Mutating a nanobody against an MmcQ/YjbR family protein

The target is an MmcQ/YjbR family DNA-binding protein from Actinomycetota.

Target sequence: MNEELLAELRRLPDVEVERSQWTGEPAIWIDGREIVHAHGDWVEIRLTGKLINRLDDERALRRARASDWVMVDKAEHAFVLELTRQALEANRRTD

Starting nanobody, numbered sequentially: QVQLQESGGGLVQAGSSLRLACAATGSIPLIDLMGWYRQAPGKQRGMVAIITSDGETKYADSVKGRFTISRDNAKNTVYLQMNSLKPEDTATYYCHAEVNIDPDNPFAYNDYWGQGTQVTVSS

Modelled complex:
């Protein structure tokens, strides 16, 4: 993901920017869970199966082998931010 | 270790149809995403259409309603049906695949590209 998008994501509450456990590039984490990373032209965002099933937006594509994740074109900054806010709520620990 | 072989390009008149095919061969663990990109002289390569292994698709606005991407997972082949071709569709068309290389890491993949097939649409 570009530096501008990363800077916007870093300002979200309670996020940490650490290396992705899968790609080794910078990623967004909440409570020890990786929720956003980029590869190629895509930003991938960890939601839930329920959220994705209710998401009726062609800008989000589901990966078959990572069914809790969606791919979004990296140029869709506002949409990435919106989905990341949902990802934070869905992945925040309550223990 | 994956090879993409494209076919179906050619020279046609405006309004005609063409069907491109791209077969993936070699050591093929899992092909997640397949698609078509195109590049005209003096332009950057751009996405035309992509399809996931679950059949979800995305198209460039310039081809929506005219082009249809499909795939046959059993044959590891992706197709691009191009209808109502226009001179501005003239380009080299490249097949692309994202291949997962680690079954325990859904985000470990390599990108593979075909050699390109020429599509020329005359007025």
């Amino acid at each position: 993901m570009n530096e501008e998008l990363l800077a916007e994501l870093r300002r979200l509450p309670d996020v940490e920017v650490e290396r992705s456990q899968w790609t080794g590039e910078p990623a967004i984490w909440i409570d020890g869970r990786e929720i956003v990373h980029a590869h190629g032209d895509w930003v991938e965002i960890r939601l839930t199966g329920k959220l994705i099933n209710r998401l009726d937006d062609e800008r989000a594509l589901r990966r078959a082998r990572a069914s809790d994740w969606v791919m979004v074109d990296k140029a869709e900054h506002a949409f990435v931010l919106e989905l990341t806010r949902q990802a934070l709520e869905a992945n925040r620990r309550t223990d | 270790q994956v090879q993409l072989q494209e076919s179906g390009g050619g020279l046609v008149q405006a309004g005609s149809s063409l069907r491109l095919a791209c077969a993936a061969t070699g050591s093929i663990p899992l092909i997640d995403l397949m698609g078509w990109y195109r590049q005209a002289p003096g332009k950057q390569r751009g996405m035309v259409a992509i399809i996931t292994s679950d059949g979800e698709t995305k198209y460039a606005d310039s081809v929506k309603g005219r082009f249809t991407i499909s795939r046959d997972n059993a044959k590891n082949t992706v197709y691009l049906q191009m209808n109502s071709l226009k001179p501005e569709d003239t380009a080299t068309y490249y097949c692309h695949a994202e291949v997962n290389i680690d079954p325990d890491n859904p985000f470990a993949y390599n990108d593979y590209w075909g050699q390109g097939t020429q599509v020329t649409v005359s007025s």

All structures here are predictions, and every binding outcome is computed from them rather than measured.

The first variant combines L30F in CDR1 with F107Y in CDR3 and is a poorer predicted binder. In the starting design, our template, L30 rests against target R65, while F107 nestles among target W22, H37, E44, R63, A66 and W69. The variant cannot be placed reliably. An added hydroxyl may crowd that pocket, but the bulkier F30 could also be responsible.

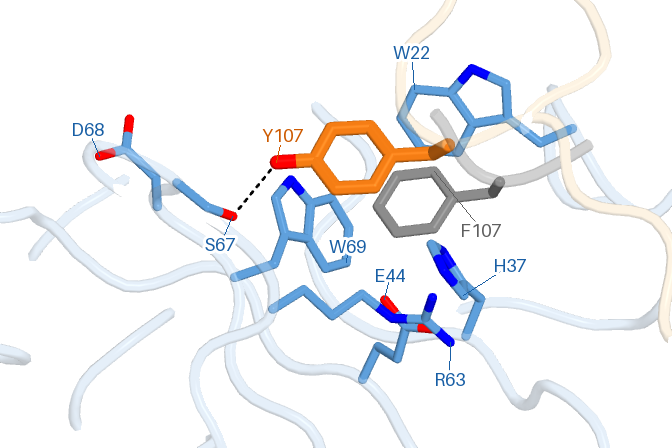
F107Y beside target W22, H37, E44, R63 and W69, with the old side chain gray, the new one orange and target residues blue. The close-ups each come from a single predicted structure, whose polar contacts are dashed; the text counts only contacts that most of the models share.

Pairing L33I in CDR1 with E98V in CDR3 leaves predicted binding about the same. Position 33 goes from grazing target M71 to contacting target R63, and position 98 trades a salt bridge with R63 for nonpolar contact with M71. The pose shifts, and gains and losses elsewhere may cancel out. The template stays.

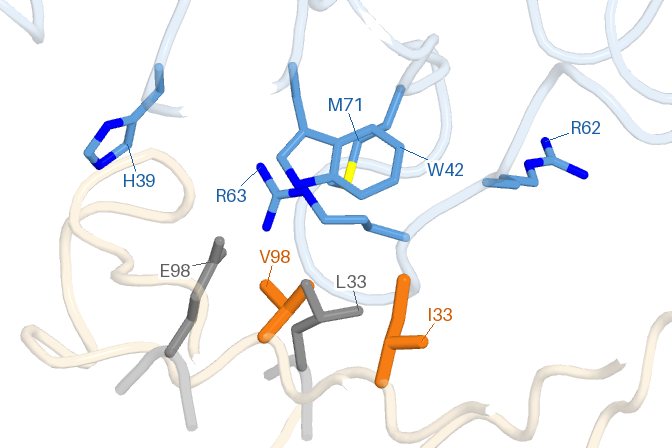
E98V and L33I near target W42, R63 and M71.

With N105F and P106T in CDR3, the predicted effect is negative. N105 had hydrogen-bonded to target W22, and P106 had lain against target R65 and A66. No dependable pose emerges, perhaps because phenylalanine lacks that bonding group or threonine loosens the loop.

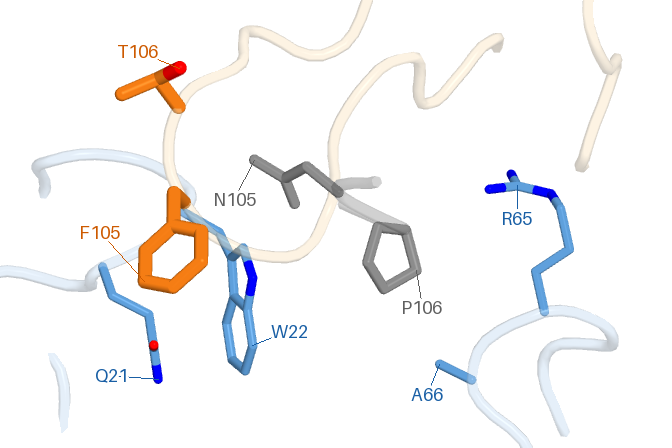
N105F and P106T, overlaid on the template's pose, near target W22, R65 and A66.

D32Y in CDR1 plus Y109L in CDR3 is predicted to weaken binding greatly. The mutations remove the acid that pairs with target R63 and the tyrosine that hydrogen-bonds to target H39. The variant's placement is uncertain, and neither mutation can be singled out.

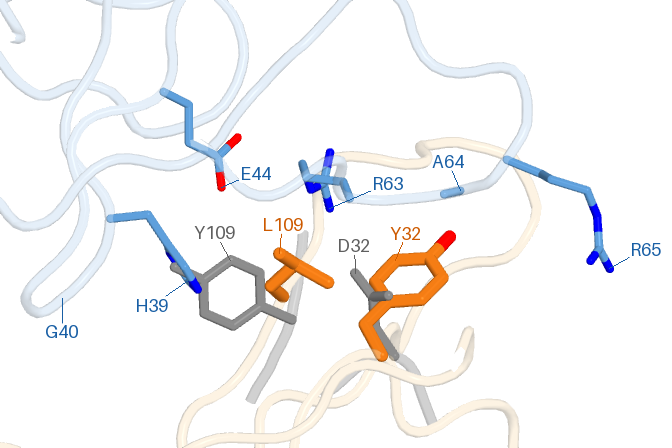
Y109L and D32Y near target H39, E44, R63 and R65.

N100R, in CDR3, gives a much poorer predicted binder. The asparagine had leaned on target R65 and hydrogen-bonded to it. No convincing complex is found, plausibly because a long, positive side chain now faces another arginine.

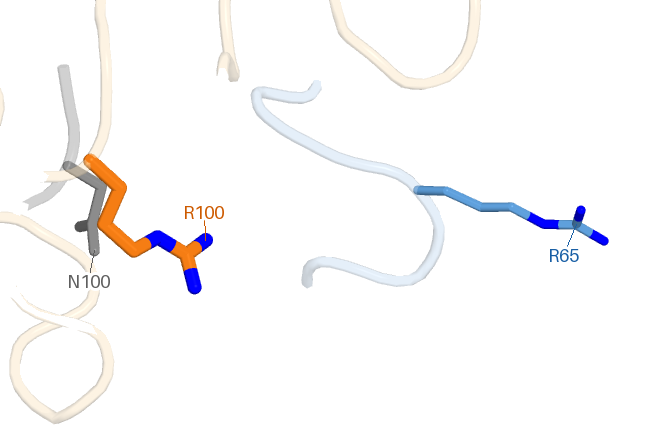
N100R beside target R65.

For E56Q in CDR2, the predicted effect is strongly positive, and this variant becomes the template. Like the glutamate, Q56 touches target L61 and hydrogen-bonds to the backbone of target R62, but it also lies against R62. Elsewhere, binder D54 gains a salt bridge with R62, and binder L33 and E98 engage target W42. A neutral amide can donate hydrogen bonds as well as accept them, which may suit exposed backbone better than an acid does.

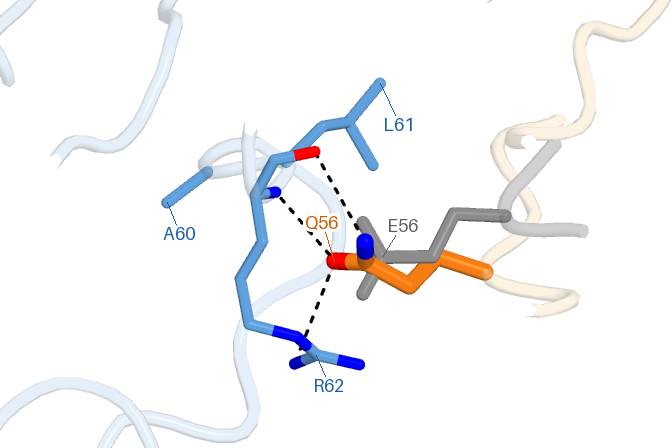
E56Q beside target A60, L61 and R62.

Y59E, also in CDR2, is predicted to weaken binding. The tyrosine only brushed target E58, and the glutamate makes no lasting contact. Binder L33 and E98 lose hold of target W42. Repulsion from E58 is possible, though the local contacts explain little.

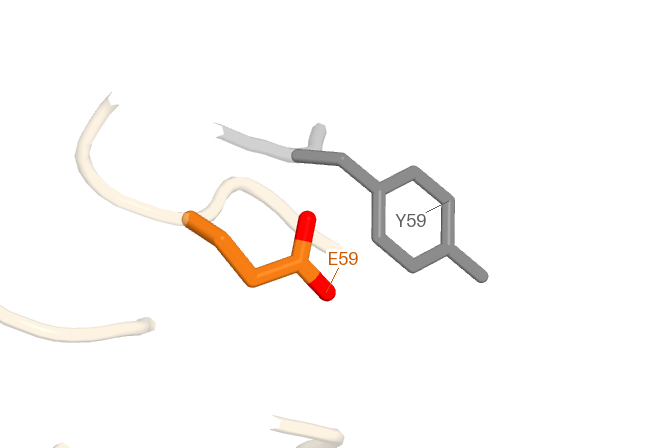
Y59E, with no target residue close enough to be shown.

Combining D32N in CDR1 with D54L in CDR2 yields a better predicted binder and the next template. Both positions give up salt bridges: N32 only skims target R63, while L54 settles against target R62 and A64. Binder Q56 adds a hydrogen bond to the backbone of target A60, and binder Y109 adds one to target E44. Arginine's hydrocarbon stem can accommodate a leucine, although the two mutations share the credit.

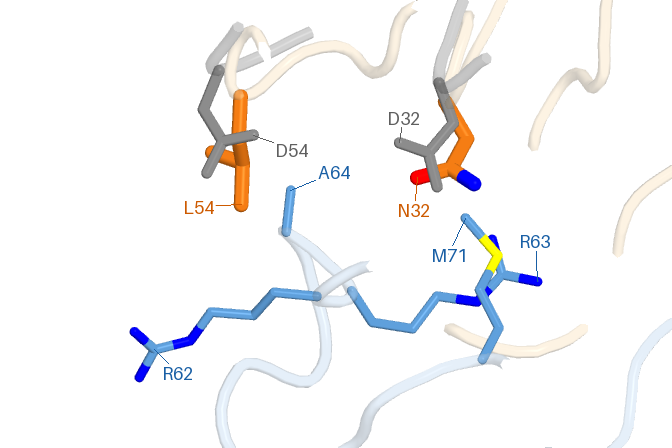
D54L and D32N near target R62, R63 and A64.

The predicted effect of S53M in CDR2 with P106L in CDR3 is negative. Position 53 remains at the fringe of target A64. L106 keeps proline's contact with target R65 but loses A66, and the loop's bond from Y109 to target E44 disappears, suggesting a disturbed CDR3.

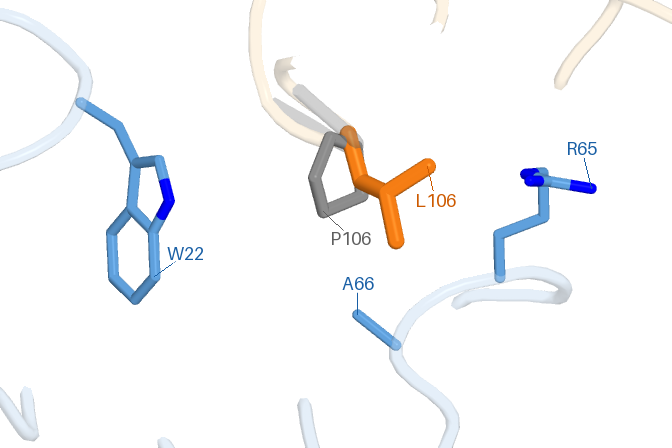
P106L near target W22, R65 and A66.

N32S in CDR1 and N100Q in CDR3 together make a far poorer predicted binder. Serine, like asparagine, hardly reaches target R63. Q100 loses steady contact with target R65, and binder P106 comes away from R65 and A66. The loop appears to lose its seat, though either mutation could contribute.

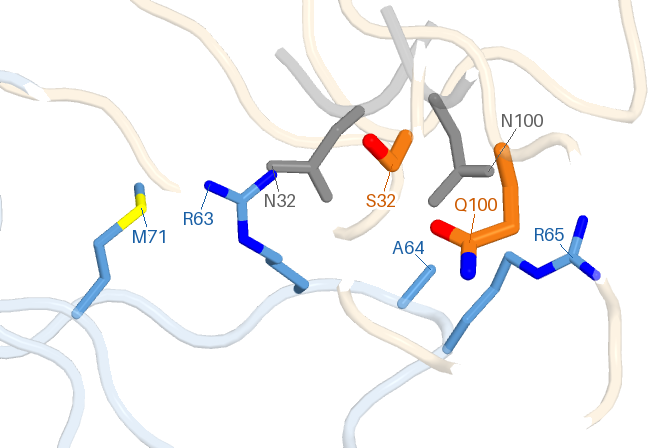
N32S and N100Q near target R63, A64 and R65.

Two CDR3 mutations, D104L and P106V, are predicted to weaken binding. Position 104 has no stable target contact before or after. V106 retains target R65 but not A66, and neighboring N105 loses its hydrogen bond to the backbone of target W22.

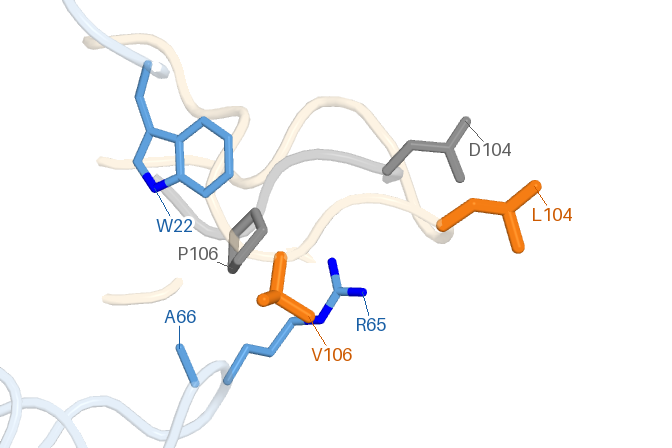
P106V and D104L near target W22, R65 and A66.

P106V alone also has a negative predicted effect, so it needs no help from D104L to do harm. Valine touches both target R65 and A66 here, yet the bonds from binder N105 to target W22 and binder Y109 to target E44 are lost. Proline's ring restricts the backbone, so it probably positions its neighbors as well as making contacts of its own.

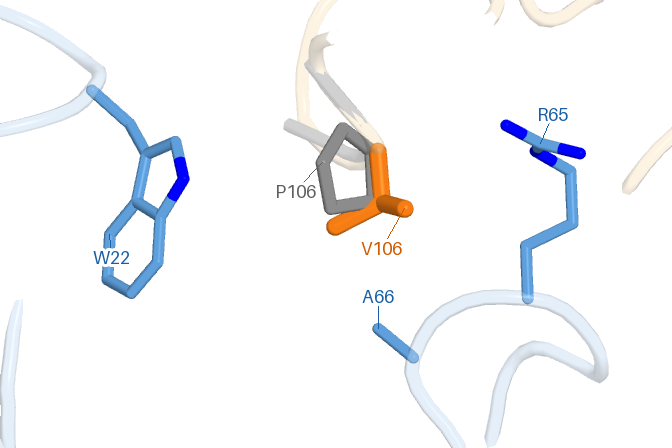
P106V beside target W22, R65 and A66.

L54E in CDR2 with N100Q in CDR3 produces a poorer predicted binder. Where leucine covered target R62 and A64, glutamate scarcely meets R62 and forms no salt bridge. Q100 keeps asparagine's contacts with target R65 this time, but binder P103, N105 and Y109 each lose a hydrogen bond. Lost nonpolar contact and a displaced loop are both plausible causes.

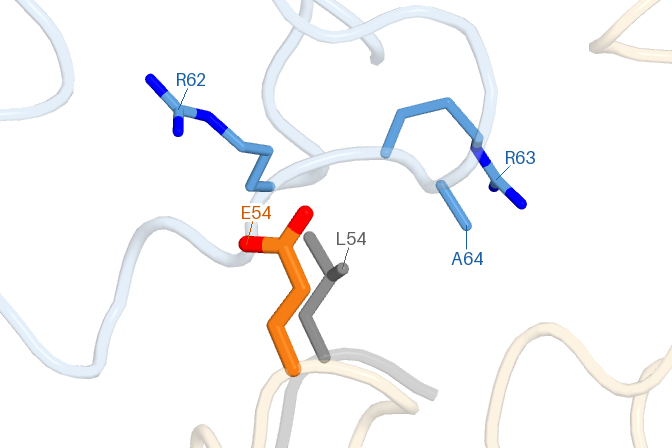
L54E near target R62, R63 and A64.

E98M and N100L, both in CDR3, are predicted to strengthen binding, and the pair is carried into the template. M98 exchanges the salt bridge with target R63 for contact with the nonpolar target residues W42 and M71. L100 stays against target R65 without the hydrogen bond. In CDR1, L30 now meets target A64 and R65, and N32 hydrogen-bonds to the A64 backbone. Better nonpolar fit seems to outweigh the lost polar bonds, though neither mutation is tested alone.

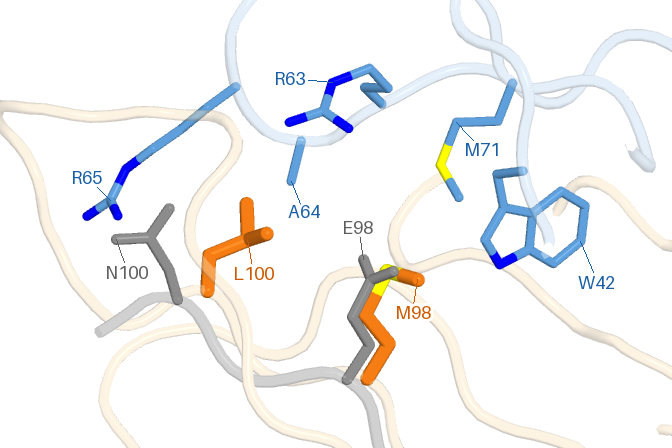
E98M and N100L near target W42, R63, R65 and M71.

P103E in CDR3 makes no appreciable difference to predicted binding and is not kept. Both residues only graze target R65, so the added charge finds no firm partner.

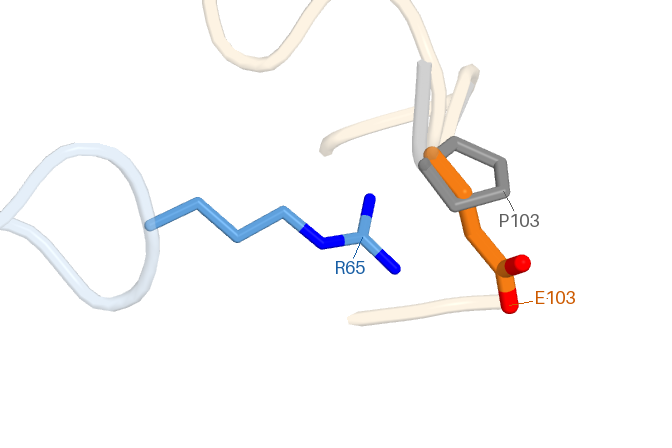
P103E near target R65.

N32D restores the original CDR1 residue, and the predicted effect is strongly negative. Aspartate regains the salt bridge with target R63 but loses asparagine's hydrogen bond to the A64 backbone. Binder L30 also leaves A64, and binder K58 leaves target E58 and L61. In this template, the backbone bond appears more valuable than the charge pair.

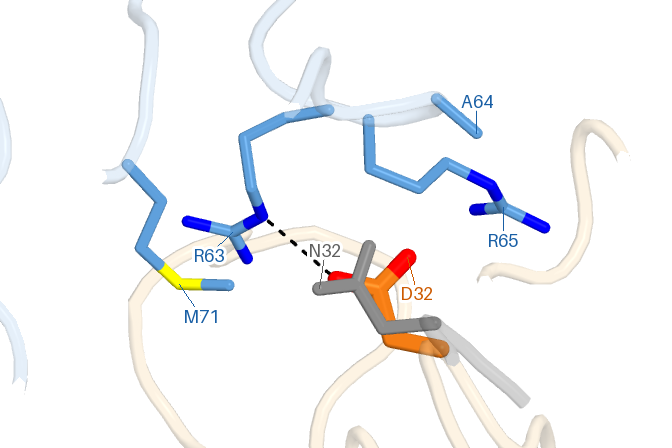
N32D near target R63, A64 and R65.

With D102E and P103L in CDR3, predicted binding is essentially unchanged, and the template stands. Both positions go from glancing contact with target R65 to hydrogen-bonding it through their own backbones. These bonds bring no evident benefit, and the side chains seem to matter little.

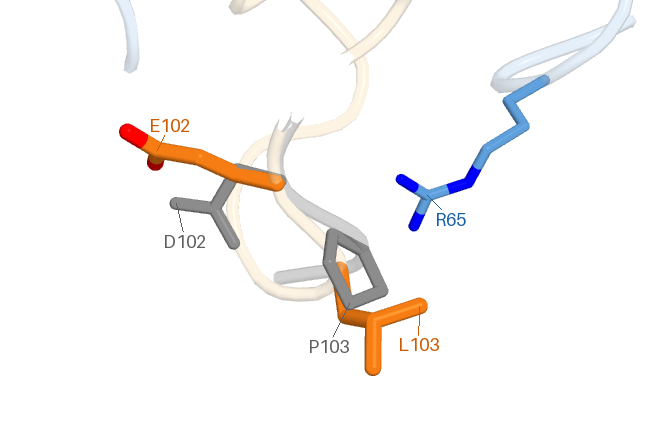
D102E and P103L near target R65.

S53D in CDR2 plus P106H in CDR3 is predicted to weaken binding sharply. D53, where serine made little contact, hydrogen-bonds to the backbone of target A64, while binder N32 loses its own bond there. Proline had touched target W22, R65 and A66 and made a backbone hydrogen bond to R63, but histidine keeps only R65. Either displacing N32 or losing the proline could explain the result.

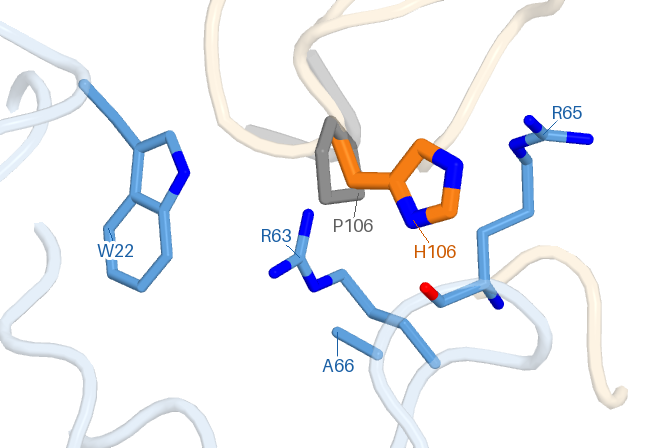
P106H near target W22, R63, R65 and A66.

The predicted effect of I31V in CDR1 is neutral, so it is not adopted. Both side chains lie at the edge of target A64, where one carbon fewer changes little.

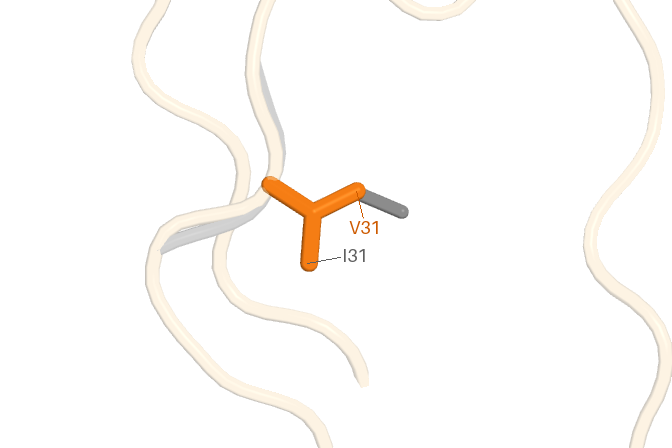
I31V, with no target residue near enough to be shown.

The best design overall carries D32N, D54L, E56Q, E98M and N100L. It is a far better predicted binder than the starting nanobody, with a confidently modelled interface.

Final sequence: QVQLQESGGGLVQAGSSLRLACAATGSIPLINLMGWYRQAPGKQRGMVAIITSLGQTKYADSVKGRFTISRDNAKNTVYLQMNSLKPEDTATYYCHAMVLIDPDNPFAYNDYWGQGTQVTVSS

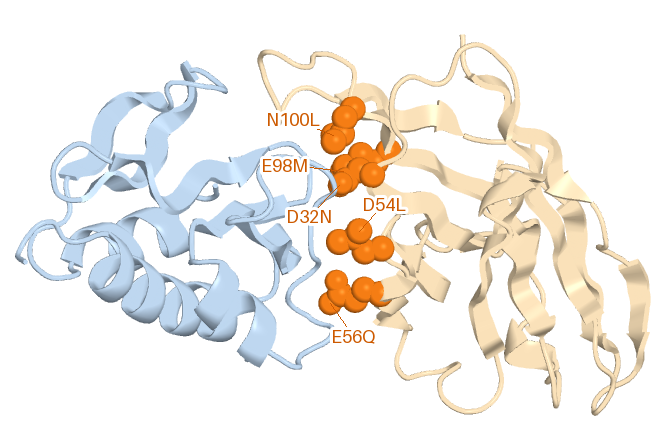
The final complex, with the target pale blue, the binder pale orange and side chains that differ from the start shown as orange spheres.

The predictions favor a binder that meets the target's A60 to A66 loop with neutral side chains, despite its three arginines. The clearest preferences are for amides that hydrogen-bond to target backbone: Q56 to A60 and R62, and N32 to A64. Around them, the favored design places binder L54 against target R62, L30 and L100 against R65, and M98 against W42 and M71, although the mutations at 54, 98 and 100 are only shown to help in pairs. Binder I50, T52 and K58 cover target L61, and framework K64 pairs with target E58.

In CDR3, the predictions favor keeping P106, since every variant that replaces it fares worse. They also support retaining N105 against target W22, F107 in its pocket and Y109 against target H39, though these are never mutated alone. Binder positions 31, 102 and 103 tolerate the changes tried without gaining from them. The models argue against acids at 32, 56 and 59, arginine at 100, and the assumption that every target arginine needs a salt bridge.